Engineer: The target is a HicB-like antitoxin domain protein from Alphaproteobacteria: MVHYVGIIDGSDDVWGVRIPDIPGAQGGGSTPEEAITSAVAALRDVVSYKRDGGFTIPPASNLADILASGEVGAGEATVMIPLLLDSGRTVRANVTFDAGLLEAIDEAARRSGVTRSAFLASAARAKIAAI

The starting binder is a nanobody: QVQLVESVGGLVQPGDSLRLSCAASGPTSKSLLMAWFRQVPGKEREFVSHILSKRTIKYADSVEGRFTISRDSAKRTVYLQMNTLAPEDTAAYYCAAARKYTGFFTLPSDYDSWGQGTLVTVSS

Backbone model:
Amino acid sequence: MVHYVGIIDGSDDVWGVRIPDIPGAQGGGSTPEEAITSAVAALRDVVSYKRDGGFTIPPASNLADILASGEVGAGEATVMIPLLLDSGRTVRANVTFDAGLLEAIDEAARRSGVTRSAFLASAARAKIAAI
Amino acid sequence: QVQLVESVGGLVQPGDSLRLSCAASGPTSKSLLMAWFRQVPGKEREFVSHILSKRTIKYADSVEGRFTISRDSAKRTVYLQMNTLAPEDTAAYYCAAARKYTGFFTLPSDYDSWGQGTLVTVSS
């Protein structure tokens, strides 16, 4: 899984995460955790947009280079922001379902002309986007 | 729910500076994503700048280096310092706020609260 370096700044109820390698991807929130979650979503959205448009995706810098660059200011922290690449890499995962639900999933996938895995990935993307 | 009140704009000459402010008020205590947009008559609203935190800031390419966004957390006020103004900067400027931190943050649909807008005119 590819990770980009994020830089967290903030205090009290105002927090932000910037990603030096992907300047368009930023997160924000009233807590550091919310800002990180926001940045993970923003990174995925920006990278998906770039891939759909045929743009180049900047490679991730390693943490040591970011630290040496002086981009991390006093009182700031770094975090590794994962990039969830739906179509670029696949990883095998084991999951458990109710048997009746799994039968319904397989029937729906067949009707849609896609694999079980493709159907589940599409449903998961839709659910993630809805929250 | 959240109310946004922009400062009065103005008529200025090319090369001049102008500072806009936007004060947020309302029942929420949560931090807000604050942004500036602008609109030329007959065109769509375009992104100018946003500020998520003191160091997490973004500018539209057309204003970077000339405009500076900043925030007074104690007053829940965001500022836009506009330097080296040119006729193409003539527009209605809108303050915007969002409670959810989703999307690209550069589209009007990413924001759920808007100010009334304030006119900035740079003579040609």

Where do they meet?

Analyst: With each chain numbered sequentially, the binder's CDR2 lies against target strands carrying Asp9, Gly16 and Arg18, and reaches the target's Gln26 and Glu76. CDR3 covers the target's Gly28 and Gly29 and a helix bearing Asp45, Val46 and Tyr49. All structures and binding outcomes here are predictions from modelled interfaces, not measurements. Each mutant is compared with the template, the best design so far.

Engineer: What happens with Arg55 to Glu and Ile57 to Val in CDR2, plus Tyr101 to Asp in CDR3?

Analyst: This mutant is expected to reduce affinity sharply, and it has no reliable modelled placement. In the template, Arg55 forms a salt bridge with the target's Glu76 and lies against Asp9, so a glutamate could be repelled. Aspartate also removes the ring covering the target's Gly28 and Gly29.

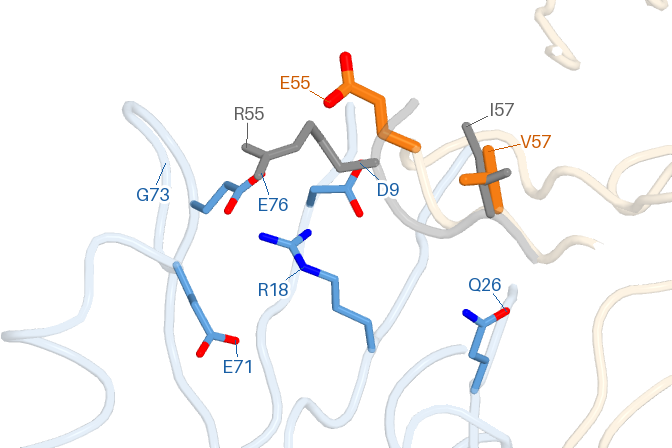
Arg55 to Glu and Ile57 to Val, overlaid on the earlier pose near target Asp9, Arg18, Gln26 and Glu76, with old side chains gray, new ones orange and target residues blue. The close-ups each come from a single predicted structure, whose polar contacts are dashed; the text counts only contacts that most of the models share.

Engineer: How about Ser29 to Tyr in CDR1, with His50 to Leu and Ile57 to Ser in CDR2?

Analyst: The prediction is reduced affinity. Leucine cannot make His50's hydrogen bond to the target's Gln26 and only grazes it, a plausible cost. Ser57 keeps the backbone bond to Gln26, while binder position 29 makes no lasting contact either way.

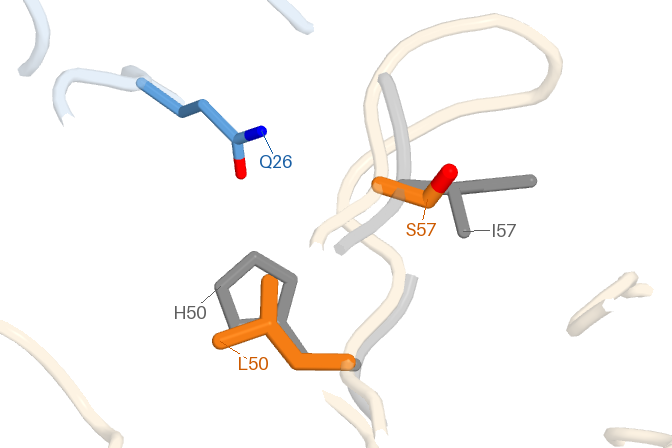
Ile57 to Ser and His50 to Leu beside target Gln26.

Engineer: And Leu33 to Val, Lys58 to Tyr and Gly103 to Ser, one in each CDR?

Analyst: Together they are expected to enhance affinity, and they become the template. Lys58 only brushed the target, whereas tyrosine rests against its Pro23 and Gly24. Gly103 hardly reached the target helix, but serine touches Ala42 and hydrogen-bonds to Asp45. Position 33 stays off the interface. These gains probably outweigh some losses, including His50's bond to Gln26.

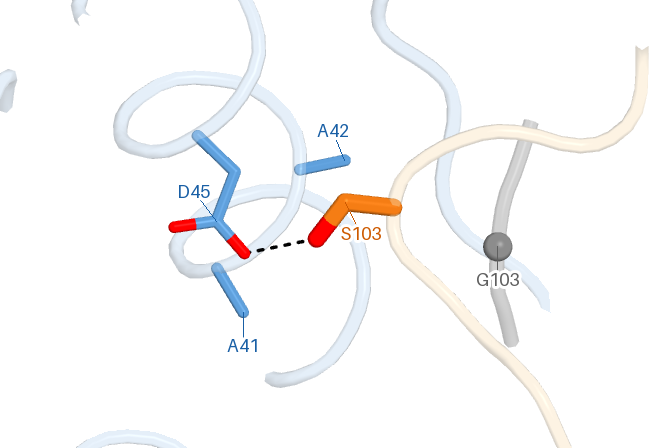
Gly103 to Ser beside target Ala41, Ala42 and Asp45.

Engineer: What about Leu52 to Ile and Ile57 to Thr in CDR2?

Analyst: Affinity is expected to rise, so both are carried forward. Ile52 keeps leucine's contact with the target's Gly27 but leaves Gln26, and Thr57 retains the backbone bond to Gln26. The binder's Ser53 gains a hydrogen bond to the target's Gly16 backbone, while Thr56 loses one to Val17. Both new residues are beta-branched and may favor an extended CDR2, though the contacts give no clear explanation.

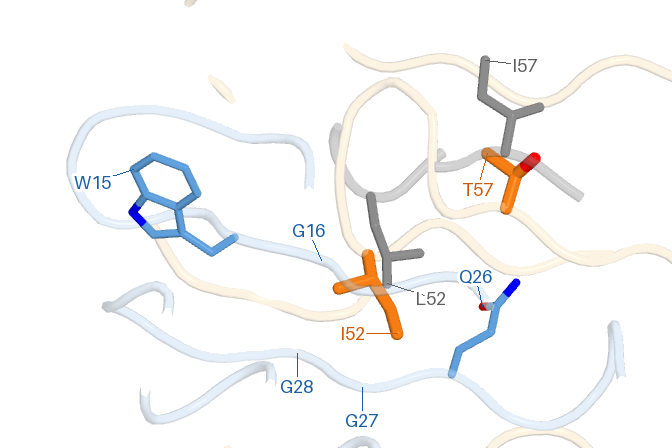
Leu52 to Ile and Ile57 to Thr near target Trp15, Gly16, Gln26 and Gly27.

Engineer: Suppose we take Ser31 to Ile and Leu32 to Lys in CDR1, and Phe105 to Leu in CDR3?

Analyst: This set is expected to enhance affinity and joins the template. None of the new side chains holds a contact with the target, and Ser31's hydrogen bond to the target's Asp13 backbone disappears. The binder's Tyr101 does gain a bond to the target's Gly29 backbone, so the benefit may be indirect.

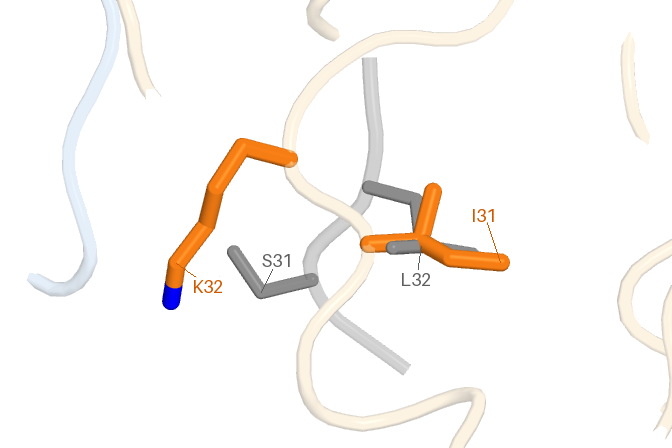
Ser31 to Ile and Leu32 to Lys, with the old binder overlaid on the new pose and no target residue near enough to draw.

Engineer: What do Thr56 to His, Tyr101 to His and Ser103 to Val do?

Analyst: A large reduction in affinity is expected, with no dependable pose. Thr56 normally hydrogen-bonds to the target's Asp9 while nestling against Gly16, Arg18 and Gln26, where histidine may be too bulky. Valine lacks the hydroxyl that Ser103 offers the target's Asp45, and His101 has a shorter reach than tyrosine. Any of these could contribute.

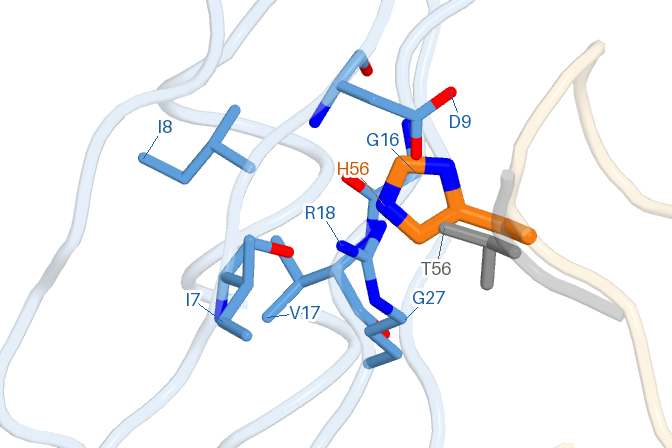
Thr56 to His, overlaid on the earlier pose near target Asp9, Gly16, Val17 and Arg18.

Engineer: And Arg55 to Glu, Thr56 to Val and Phe104 to Gly?

Analyst: They are expected to reduce affinity greatly. Glu55 keeps the backbone bond to the target's Asp9, but the salt bridge with Glu76 becomes a meeting of like charges. Val56 fills threonine's space without its hydrogen bond to Asp9. In CDR3, glycine gives up the ring that lay against the target's Asp45, Val46 and Tyr49.

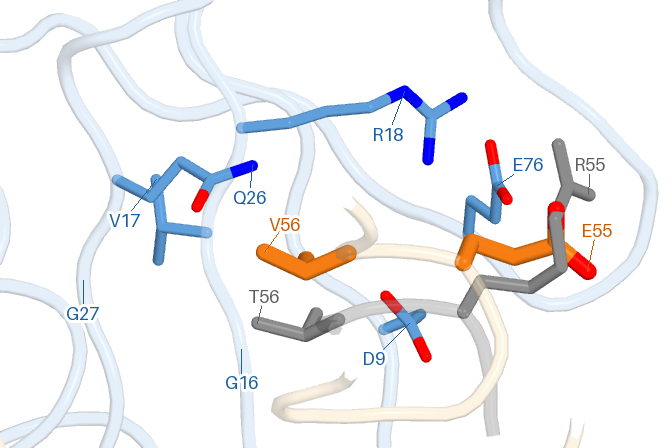
Thr56 to Val and Arg55 to Glu near target Asp9, Gly16, Arg18 and Glu76.

Engineer: How does Ile52 to Met fare with Ser103 to Gly?

Analyst: That pair is expected to reduce affinity. Met52 touches the target's Gln26 as well as Gly27, but the binder's Thr57 loses its backbone bond to Gln26. Gly103 surrenders serine's contacts with the target's Ala42 and Asp45. That fits a useful role for the serine, although methionine may share the cost.

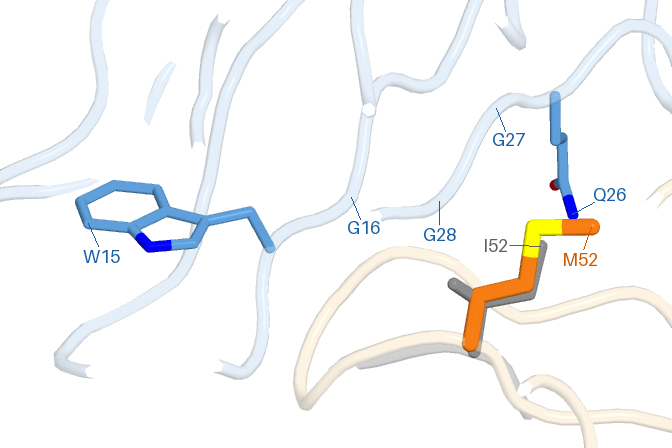
Ile52 to Met near target Trp15, Gln26, Gly27 and Gly28.

Engineer: What of His50 to Ser, Tyr58 to Ile and Tyr101 to Gln?

Analyst: Expected affinity drops. His50 bonds to the target's Gln26 again in this template, and serine falls short of it. Ile58 touches Gln26 instead of Pro23 and Gly24. Gln101 hydrogen-bonds to the target's Ser38 and the backbone of Gln26 and Gly28, but loses tyrosine's cover over Gly28 and Gly29. Glycines leave flat backbone exposed, which may suit aromatic rings.

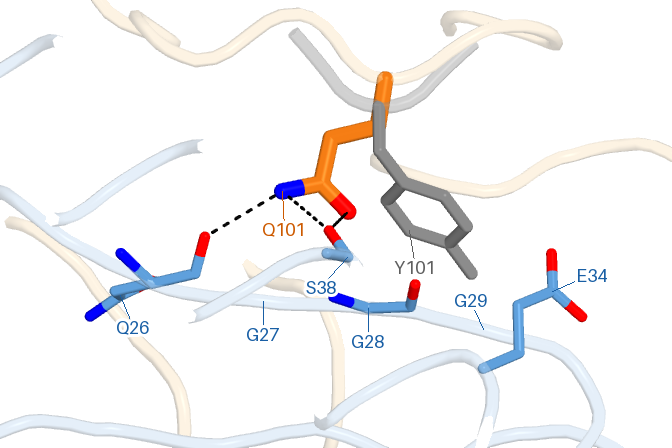
Tyr101 to Gln near target Gln26, Gly28, Gly29 and Ser38.

Engineer: Consider Ser53 to Asp and Arg55 to Gly, with Leu107 to Phe in CDR3.

Analyst: The expected result is much reduced affinity, and the binder's position is uncertain. Ser53 hydrogen-bonds to the target's Asp9, so aspartate would put one acid beside another. Glycine removes Arg55's salt bridge to the target's Glu76. Leu107 had no regular target contact to lose.

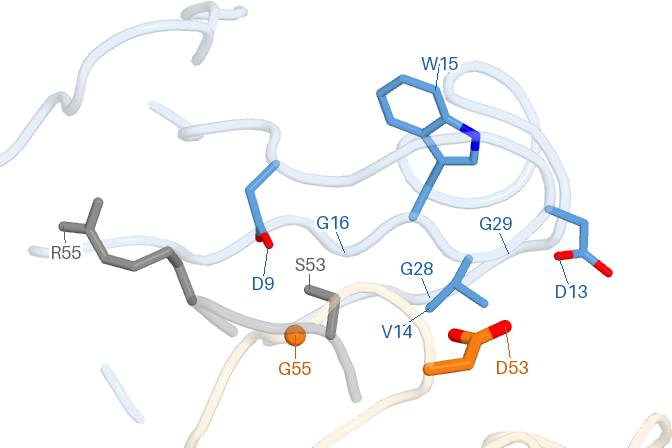
Arg55 to Gly and Ser53 to Asp, overlaid on the earlier pose near target Asp9, Val14, Trp15 and Gly16.

Engineer: What about Tyr101 to Leu with Ser103 to Arg?

Analyst: This mutant is expected to reduce affinity. Arg103 forms a salt bridge with the target's Asp45, but serine's contact with Ala42 goes, and the binder's Phe104 no longer touches Asp45. Leu101 reaches the target's Gly28 while losing Gly29 and the hydrogen bond there. The new charge pair apparently cannot repay the poorer fit.

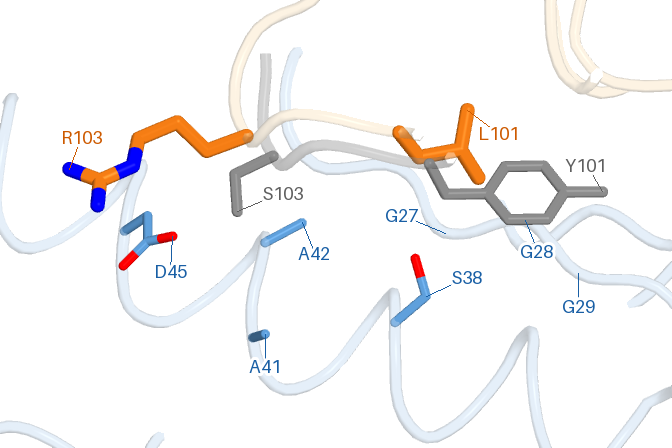
Ser103 to Arg and Tyr101 to Leu near target Gly28, Gly29, Ala42 and Asp45.

Engineer: And Arg55 to Asn, Thr57 to Gln and Phe104 to Lys?

Analyst: Affinity is expected to fall steeply. Asn55 hydrogen-bonds to the target's Glu76 but cannot form arginine's salt bridge. Gln57 preserves the backbone bond to Gln26. Lys104 merely skims the target's Tyr49, abandoning phenylalanine's broad contact with the helix, so a positive charge near Asp45 seems a poor substitute for the ring.

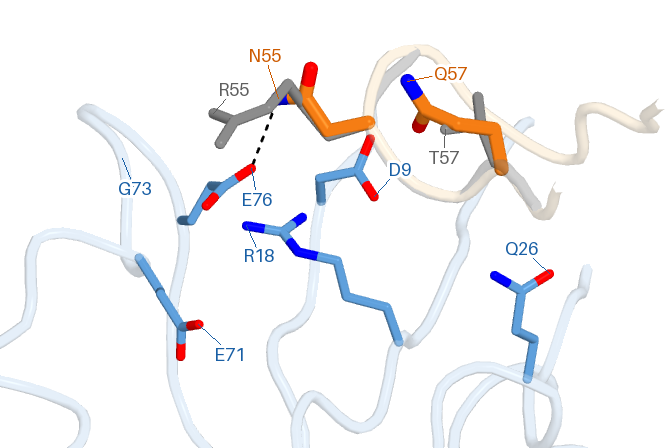
Arg55 to Asn and Thr57 to Gln near target Asp9, Arg18, Gln26 and Glu76.

Engineer: How do Ser53 to Thr and Ser103 to Asn compare?

Analyst: They are expected to lower affinity. Asn103 keeps the bond to the target's Asp45 and adds contact with Ala41. Thr53 still bonds to the target's Asp9 and now touches Val14 and Trp15, but loses the Gly16 bond, while the binder's Lys54 loses its backbone bond to Asp9. The added methyl may disturb CDR2's seating.

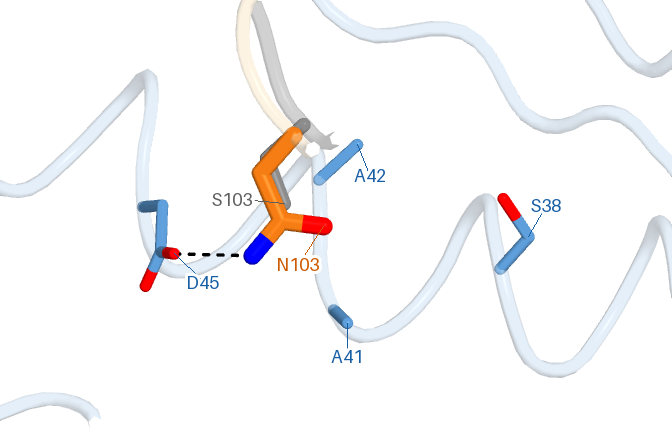
Ser103 to Asn near target Ala41, Ala42 and Asp45, with the old binder overlaid on the new pose.

Engineer: What happens with Arg55 to Glu and Phe104 to Asp?

Analyst: A large loss of affinity is expected. Glu55 makes backbone bonds to the target's Asp9 and Arg18, yet faces Glu76 with a like charge. Asp104 loses phenylalanine's hold on the helix, perhaps repelled by the target's Asp45. Position 104 changes only alongside position 55 in these mutants, so its own share is unknown.

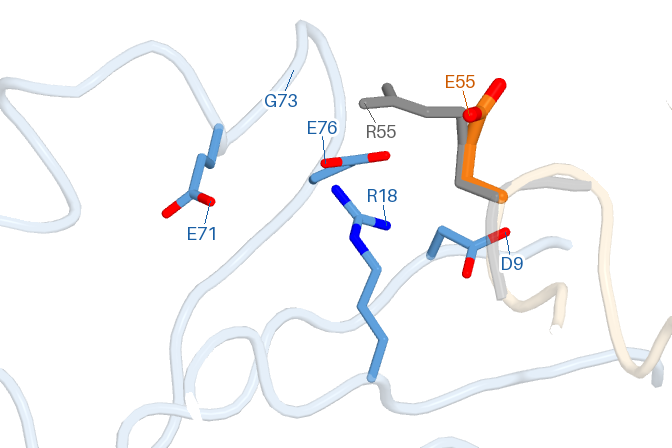
Arg55 to Glu near target Asp9, Arg18, Glu71 and Glu76.

Engineer: And Ser53 to Phe and Tyr58 to Asp, with Ser109 to Met in CDR3?

Analyst: These are expected to reduce affinity markedly, and the binder shifts. Phe53 trades serine's hydrogen bonds for contact with the target's Asp9, Gly10, Ser11 and Val14, and its bulk may force the move. Asp58 leaves the target's Pro23 and Gly24 for Gln26. Position 109 remains clear of the target. A new salt bridge from the binder's Lys32 to Asp13 does not compensate.

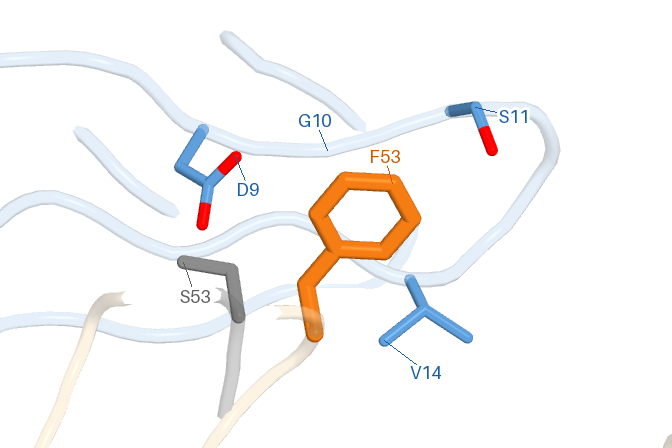
Ser53 to Phe near target Asp9, Gly10, Ser11 and Val14, with the old binder overlaid on the new pose.

Engineer: What about Ile52 to Asn, Tyr58 to His and Ser109 to Leu?

Analyst: Strongly reduced affinity is the expectation, with no trustworthy pose to inspect. Asparagine puts a polar group where Ile52 lay against the target's Gly27, and histidine offers Pro23 and Gly24 a smaller ring than Tyr58. Either may matter more than Ser109, which sat outside the interface.

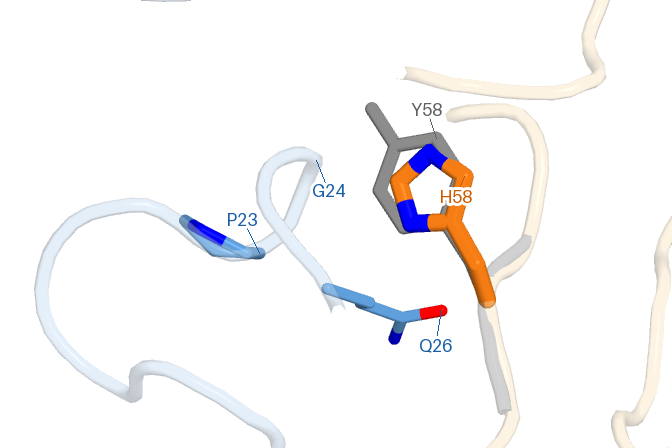
Tyr58 to His, overlaid on the earlier pose near target Pro23, Gly24 and Gln26.

Engineer: Which design comes out best overall?

Analyst: The template carrying Ile31, Lys32, Val33, Ile52, Thr57, Tyr58, Ser103 and Leu105. Its interface is confidently modelled, and it is expected to enhance affinity greatly over the start: QVQLVESVGGLVQPGDSLRLSCAASGPTSKIKVMAWFRQVPGKEREFVSHIISKRTTYYADSVEGRFTISRDSAKRTVYLQMNTLAPEDTAAYYCAAARKYTSFLTLPSDYDSWGQGTLVTVSS

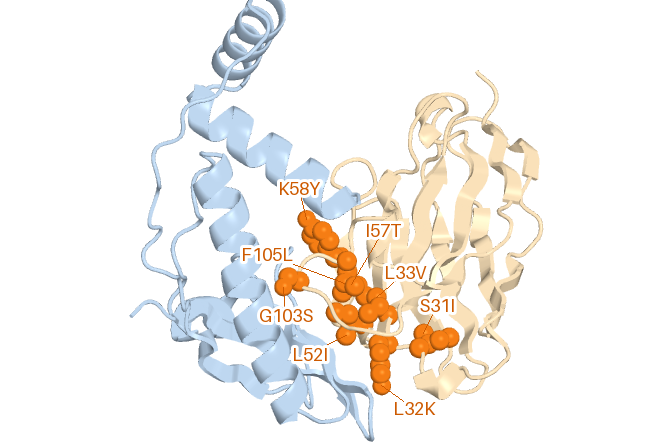
The final complex, with the target pale blue, the binder pale orange and side chains that differ from the start as orange spheres.

Engineer: So what does this target want from a binder?

Analyst: Every mutant combines mutations, so individual preferences are inferences. In CDR2, the predictions favor small hydroxyl residues, Ser53 and Thr56, at the target's Asp9, with Arg55 pairing with Glu76. They favor hydrophobic Ile52 over the target's Gly27 and aromatic Tyr58 against Pro23 and Gly24. The target's Gln26 takes hydrogen bonds from His50 and the backbone of position 57, where the side chain can vary.

In CDR3, they favor Tyr101 over the target's Gly28 and Gly29, a small hydrogen-bond donor at 103 for Asp45, and Phe104 against Val46 and Tyr49. They disfavor acids facing the target's Asp9, Asp45 or Glu76, added bulk at binder positions 53 and 56, and replacing the rings at 58, 101 and 104.